Nanobody substitutions against a DUF4089 protein

The target was the DUF4089 domain-containing protein from Azospirillum, possibly a single domain of it: MPIRYDADLARFEAACTVEDALPLAEWLEATAVPRVDLSACTELHTALLQLLMAARPVVAAGPEDAFLGRVIPLPPTGP

The starting nanobody, numbered sequentially along its chain, was: QVQLVESGGGLVQVGGSLRLSCVVSGSISSINIMGWYRQAPGKRREMVADIFSSGHTNYAGSVKGRFTISRDNAKKTSYLQMNNVKPEDTGVYYCRLKQREDYWGQGTQVTVSS

Structure prediction before any mutation:
């Protein structure tokens, strides 16, 4: 599974598809201060992007992929 | 008021099995994520398993294939089936409920003896 959940951090790894949308939505709803690590993400389905834009999680690391960095309007908030 | 009550802990021999239960009580209409954490003496509390309301499960690598988490939504209960237990599984096991806030039980001791 390309999204790994550890406490309040979700690590997006490789290609994240529409099949990840339901668990991600549940996790975002359940987590008071969700954090995401997009550094290893190479592909992000639109459904997942919509969930992230709606939830506005803390972005622990932005995507290293240049295209994703341009289209994801969630700048890293560190550390 | 939400309360989490663990049960089923105790002494178990290496290679044996034990089933933990966590019952959620209080005024809560839905439960998104139920989970189990553990803490061995001198170590940090670590995630063991999570189960989502959709049935999606998430396991620590050290227990994958040996432990199974399940839930009964009608009874507001999660279960941790611990099979083929090892000495390193010894610790206090905590039930966790994630519902915008974190809720924790008081813990139940599991001791694996040889």
């Amino acid at each position: 599974m390309p999204i790994r959940y550890d406490a309040d951090l979700a690590r997006f790894e490789a290609a994240c598809t529409v099949e990840d949308a339901l668990p991600l939505a549940e996790w975002l709803e359940a987590t008071a201060v969700p954090r995401v690590d997009l550094s290893a993400c190479t592909e992000l389905h639109t459904a997942l992007l919509q969930l992230l834009m709606a939830a506005r999680p803390v972005v622990a690391a932005g995507p290293e992929d240049a295209f994703l960095g341009r289209v994801i309007p969630l700048p890293p908030t560190g550390p | 008021q939400v309360q989490l009550v663990e049960s089923g802990g105790g002494l178990v021999q290496v290679g044996g099995s034990l089933r933990l239960s966590c019952v959620v009580s209080g005024s809560i209409s839905s439960i998104n994520i139920m989970g189990w954490y553990r803490q061995a003496p001198g170590k940090r509390r670590e995630m063991v398993a999570d189960i989502f309301s959709s049935g999606h499960t998430n396991y620590a690598g050290s227990v994958k294939g040996r432990f199974t988490i399940s839930r009964d939504n009608a009874k507001k209960t999660s279960y941790l089936q611990m099979n083929n237990v090892k000495p390193e599984d010894t610790g206090v096991y905590y039930c966790r409920l994630k519902q915008r806030e974190d809720y924790w039980g008081q813990g139940t001791q599991v001791t694996v003896s040889s």

All structures and effects on binding described here came from computational prediction, not from laboratory measurement.

The first design carried R100K in the nanobody's CDR3, and the calculation was essentially indifferent to it. Lysine kept the positive charge while offering fewer hydrogen-bond donors than arginine. Neither version could be placed reliably on the target, so there were no contacts to compare. The starting sequence remained the reference, the best design so far.

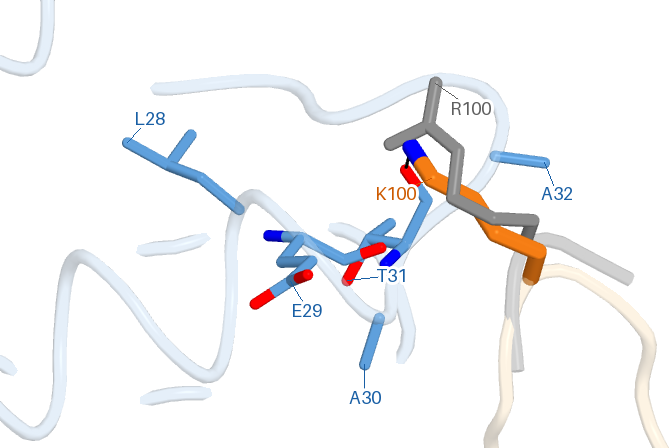
R100K beside target residues L28 to A32, with the old side chain in gray, the new one in orange and the target in blue. These views use one predicted model apiece and draw its polar contacts as dashes; the text goes by what most predictions agree on, which may be fewer bonds.

S54W, in CDR2, was disfavored by the calculation. It replaced a small hydroxyl side chain with a large indole ring. Bulk may have been unwelcome in this loop, but without a dependable model of the complex no particular clash could be identified.

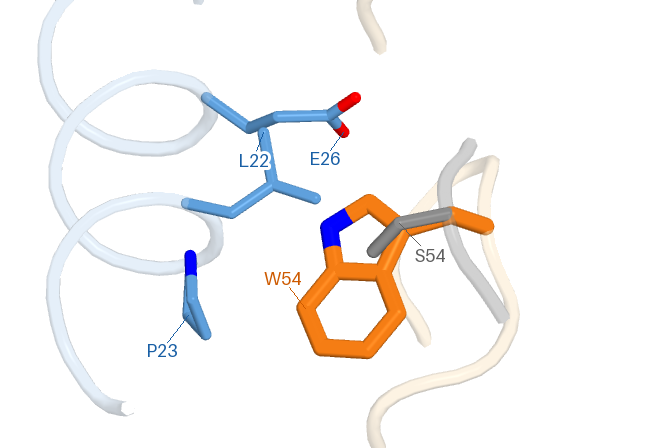
S54W with target residues L22, P23 and E26.

The next design combined S53L in CDR2 with K98E in CDR3 and was also disfavored. One substitution removed a hydrogen-bonding group and the other reversed a charge. The binding mode stayed unresolved, and their effects could not be separated.

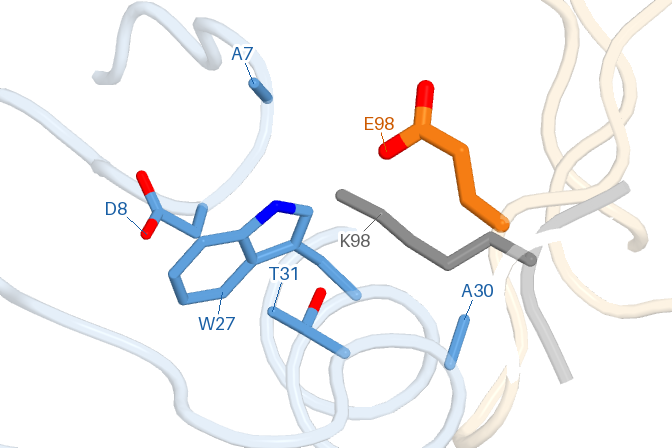
K98E with target residues A7, D8, W27, A30 and T31.

The calculation disfavored I33L in CDR1. Leucine matches isoleucine in size and hydrophobicity but branches one carbon farther from the backbone. The result suggested that shape mattered here, although no trustworthy contacts were available to confirm it.

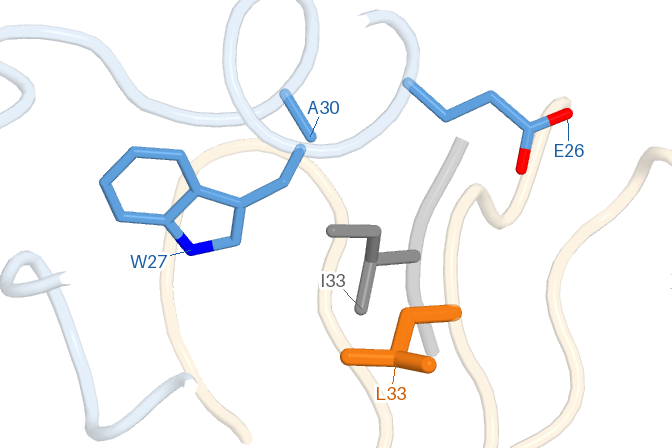
I33L with target residues E26, W27 and A30.

S54E together with K98Q was about neutral. The pair added an acid to CDR2 and exchanged a CDR3 charge for a polar amide. With the complex still poorly defined, two harmless changes could not be distinguished from two that cancelled.

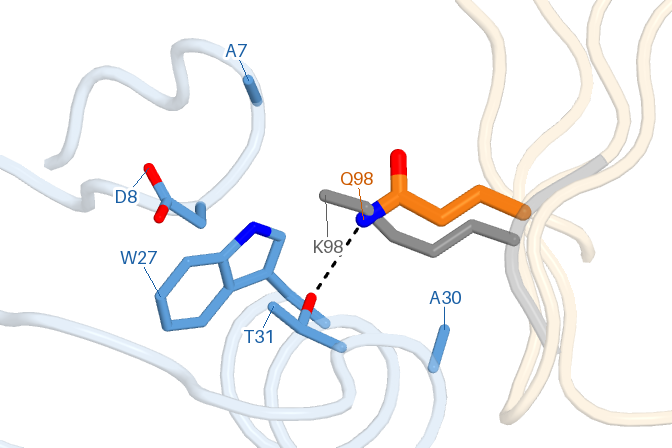
K98Q with target residues A7, D8, W27, A30 and T31.

I33K was disfavored. A flexible, charged side chain took the place of a compact hydrophobic one, again without yielding a reliable binding mode. Taken with the leucine result, this pointed to a preference for isoleucine itself.

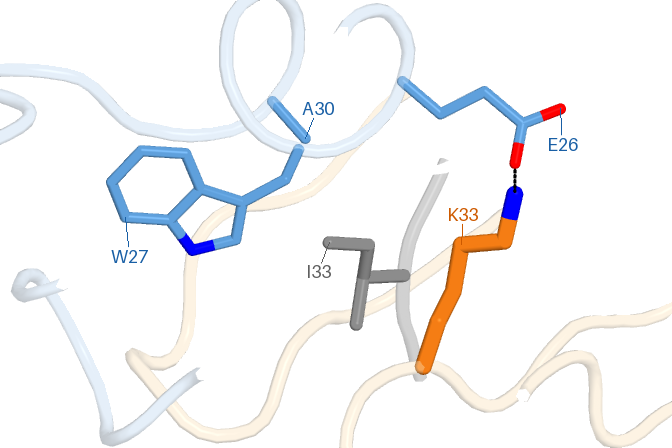
I33K with target residues E26, W27 and A30.

K98L, made alone, was likewise disfavored by the calculation. Leucine retained hydrocarbon character but could neither donate a side-chain hydrogen bond nor pair with an acid. The loss of that polar tip was a plausible cause, though the uncertain model could not show it. The starting sequence was still the reference.

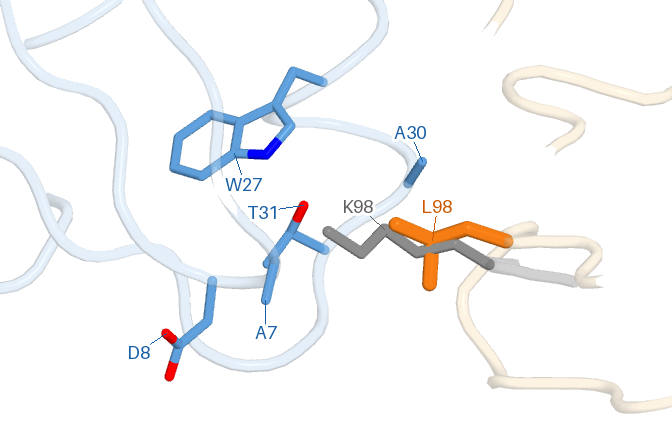
K98L with target residues A7, D8, W27, A30 and T31.

The calculation favored the combination of H56F in CDR2 and Q99Y in CDR3. For the first time, the nanobody took up a well-defined position on the target. Its F56 packed against target M1, Y5 and P23, a largely nonpolar patch suited to a phenyl ring, while its Y99 only grazed target A30. The contacts suggested a larger role for F56, but neither substitution was tested alone. Both were carried forward in the new reference.

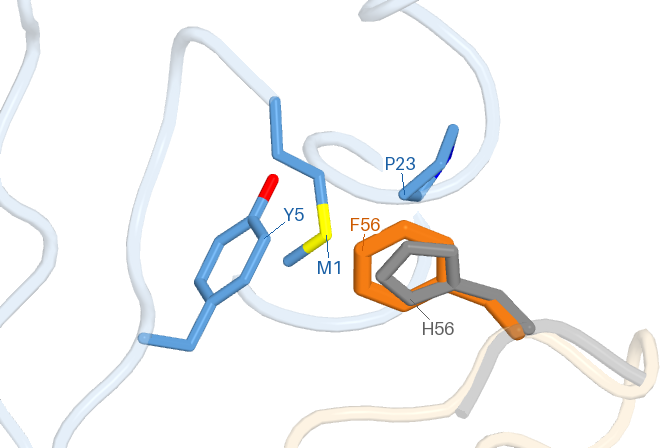
H56F with target residues M1, Y5 and P23.

I33V in CDR1, paired with R96H at the base of CDR3, was strongly disfavored. In the reference, I33 lay against W27 and A30 of a target helix, and R96 formed a salt bridge with target D8. Valine is one carbon shorter than isoleucine, and histidine is shorter than arginine and mostly uncharged. The defined binding mode disappeared, possibly through loss of the packing, the salt bridge or both.

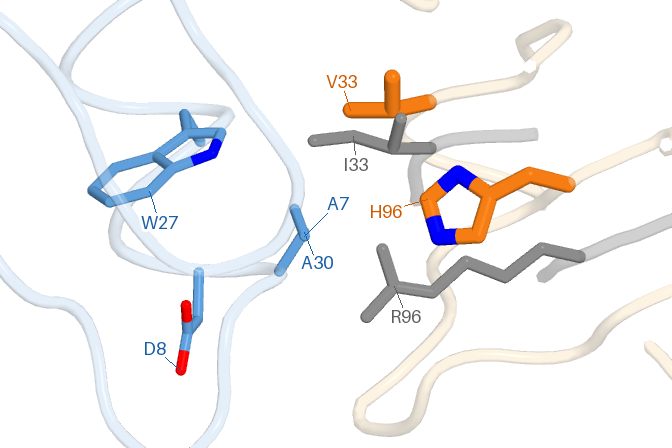
I33V and R96H with target residues A7, D8, W27 and A30.

R96S with K98Y was also heavily disfavored. Both original side chains had formed salt bridges with target D8. The nanobody's K98 had also donated a hydrogen bond to the backbone of target A7 and packed against target A30 and T31. The substitutions removed both positive partners of the aspartate, which may explain why the nanobody could no longer be placed with confidence. Their individual costs remained unknown.

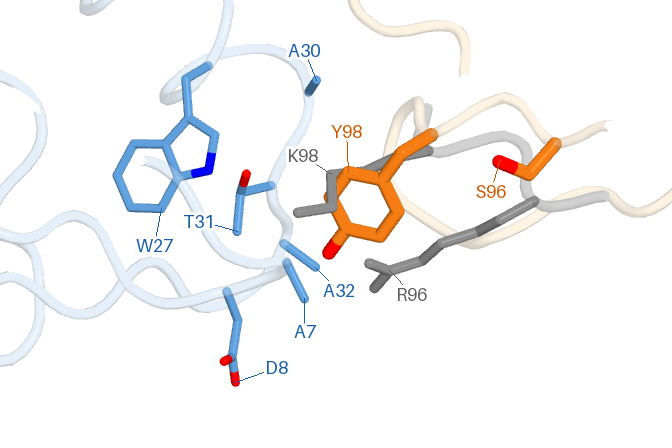
K98Y and R96S with target residues A7, D8, W27 and A30 to A32.

A design with I31T in CDR1 and S54G in CDR2 was favored by the calculation. The nanobody's T31 packed against target E26 and E29 as isoleucine had, and its smaller, more polar side chain may have suited those acidic neighbors better. G54 gave up the serine's side-chain hydrogen bond to target E26 but kept the one made through the backbone. Glycine may have let the loop turn more easily, although the contacts themselves did not account for the gain. This design became the reference, with both substitutions retained.

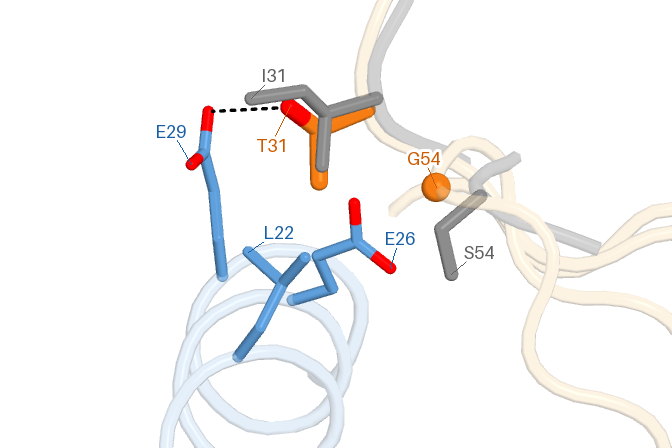
I31T and S54G with target residues L22, E26 and E29.

D102S, in CDR3, was strongly favored. Neither aspartate nor serine made a persistent contact with the target, but the interface changed elsewhere. The nanobody's S53 gained a hydrogen bond to target E26, and its Y99 now packed against target E29 and A30. The effect was therefore probably indirect. Removing a negative charge may have eased repulsion from an acidic target surface, or allowed CDR3 to settle differently. S102 was carried into the new reference.

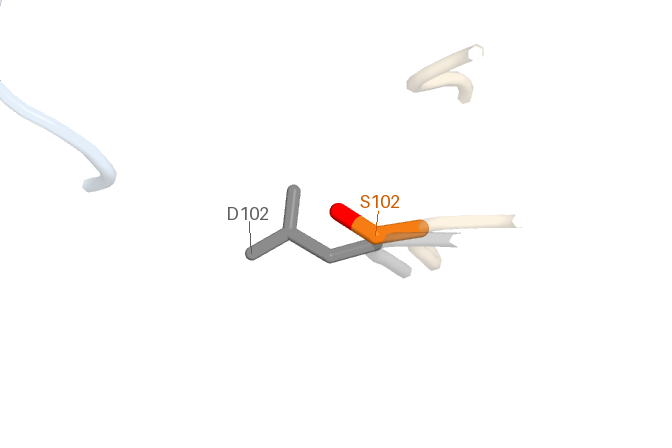
D102S, with no target residue near enough to be drawn.

G54S and F56Y, introduced together in CDR2, were disfavored. The restored serine regained its side-chain hydrogen bond to target E26 and touched target L22, but neighboring S53 lost its own bond to E26. Y56 met the same target residues as phenylalanine, M1, Y5 and P23, with no hydrogen bond to show for its added hydroxyl. The two serines may have competed for the glutamate, or the hydroxyl may have suited the nonpolar patch poorly. In either case, new contacts at a substituted position did not ensure a better design.

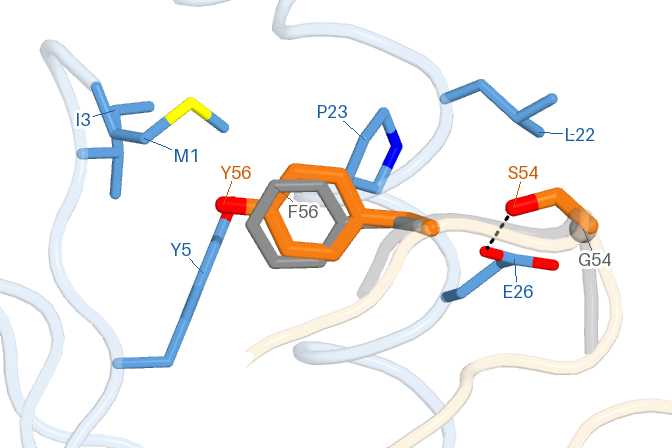
F56Y and G54S with target residues M1, I3, Y5, L22, P23 and E26.

The calculation strongly disfavored F52L in CDR2. The phenylalanine had packed against target Y5, P23, E26 and W27, whereas leucine reached only P23. The hydrogen bond from nanobody S53 to target E26 was lost as well. Hydrophobicity alone was evidently insufficient: the broad, flat ring appeared to span the space between the target's Y5 strand and its helix, and to help position the adjacent serine.

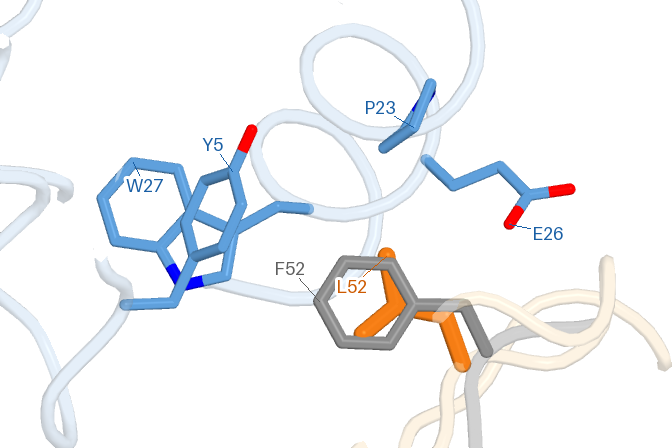
F52L with target residues Y5, P23, E26 and W27.

The CDR3 pair K98M and R100I was disfavored by a wide margin. In the reference, K98 was hydrogen-bonded to the backbone of target A7 and to target T31, against which it also packed. R100 donated a hydrogen bond to the backbone of target E29, made a backbone-to-backbone bond with A30 and rested against A32. Methionine and isoleucine could not replace the side-chain hydrogen bonds, and no reliable binding mode remained. This region, where the target helix ends, seemed to call for long polar donors, though the loss could not be assigned to one position.

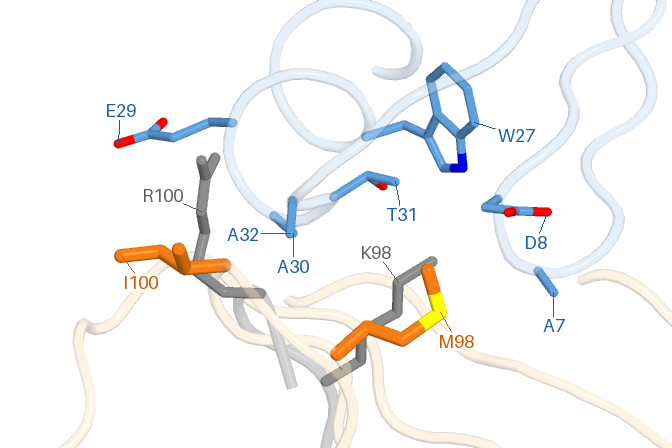
K98M and R100I with target residues A7, D8, W27 and E29 to A32.

G54V, in CDR2, was strongly disfavored by the calculation. Valine kept the backbone hydrogen bond to target E26 and added packing against that residue, while nanobody S53 gained a backbone hydrogen bond to it. These contacts did not explain the penalty. One possibility was that valine, which branches next to the backbone, strained a turn that glycine adopted easily.

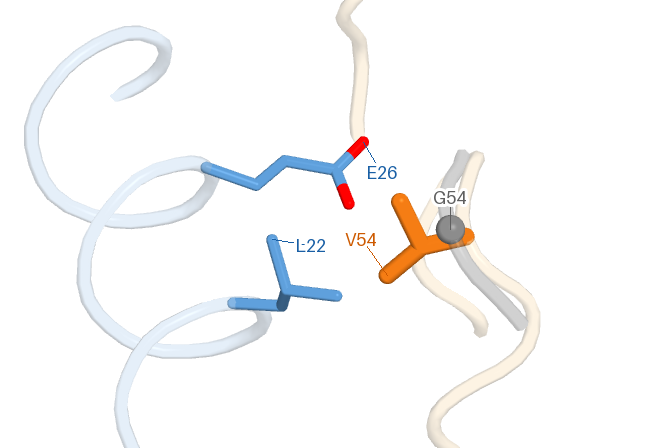
G54V with target residues L22 and E26.

The best design overall was thus the one obtained with D102S, which also carried I31T, S54G, H56F and Q99Y. The calculation favored it strongly over the starting nanobody, and its predicted interface was of moderate confidence.

Its sequence was: QVQLVESGGGLVQVGGSLRLSCVVSGSISSTNIMGWYRQAPGKRREMVADIFSGGFTNYAGSVKGRFTISRDNAKKTSYLQMNNVKPEDTGVYYCRLKYRESYWGQGTQVTVSS

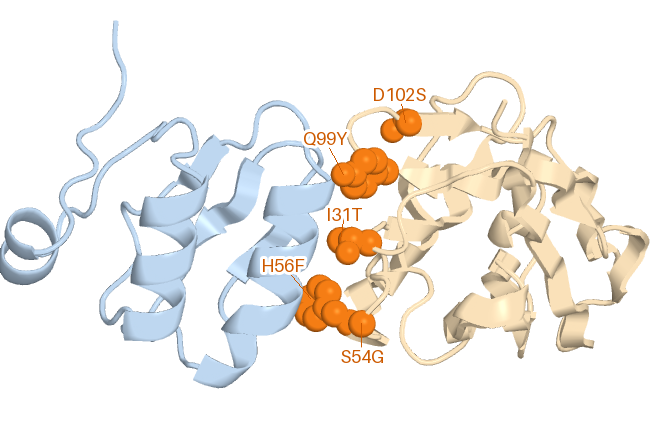
The final complex, with the target in pale blue, the nanobody in pale orange and the side chains that differ from the start as orange spheres.

Against this target, the predictions favored a hydrophobic center with hydrogen bonds around it. The center consisted of nanobody F52 against target Y5, P23, E26 and W27, F56 against M1, Y5 and P23, and I33 against W27 and A30. The aromatic ring at 52 and isoleucine at 33 were each preferred even to leucine. Target E26 was best met by serine at nanobody position 53 and the backbone of a glycine at 54. The nanobody's T31 and Y99 supplied further packing along the helix, although each was introduced only as part of a pair.

In CDR3, the predictions favored keeping the long, basic donors K98 and R100, directed at target A7, T31 and the backbone near the helix end, and having serine rather than aspartate at 102. R96 also seemed prudent to keep, since both designs that replaced it fared badly, though its salt bridge with target D8 was not a feature of the final interface. The changes to avoid, by the same predictions, were loss of the ring at 52, replacement of I33, valine or tryptophan at 54, and hydrophobic side chains in place of K98.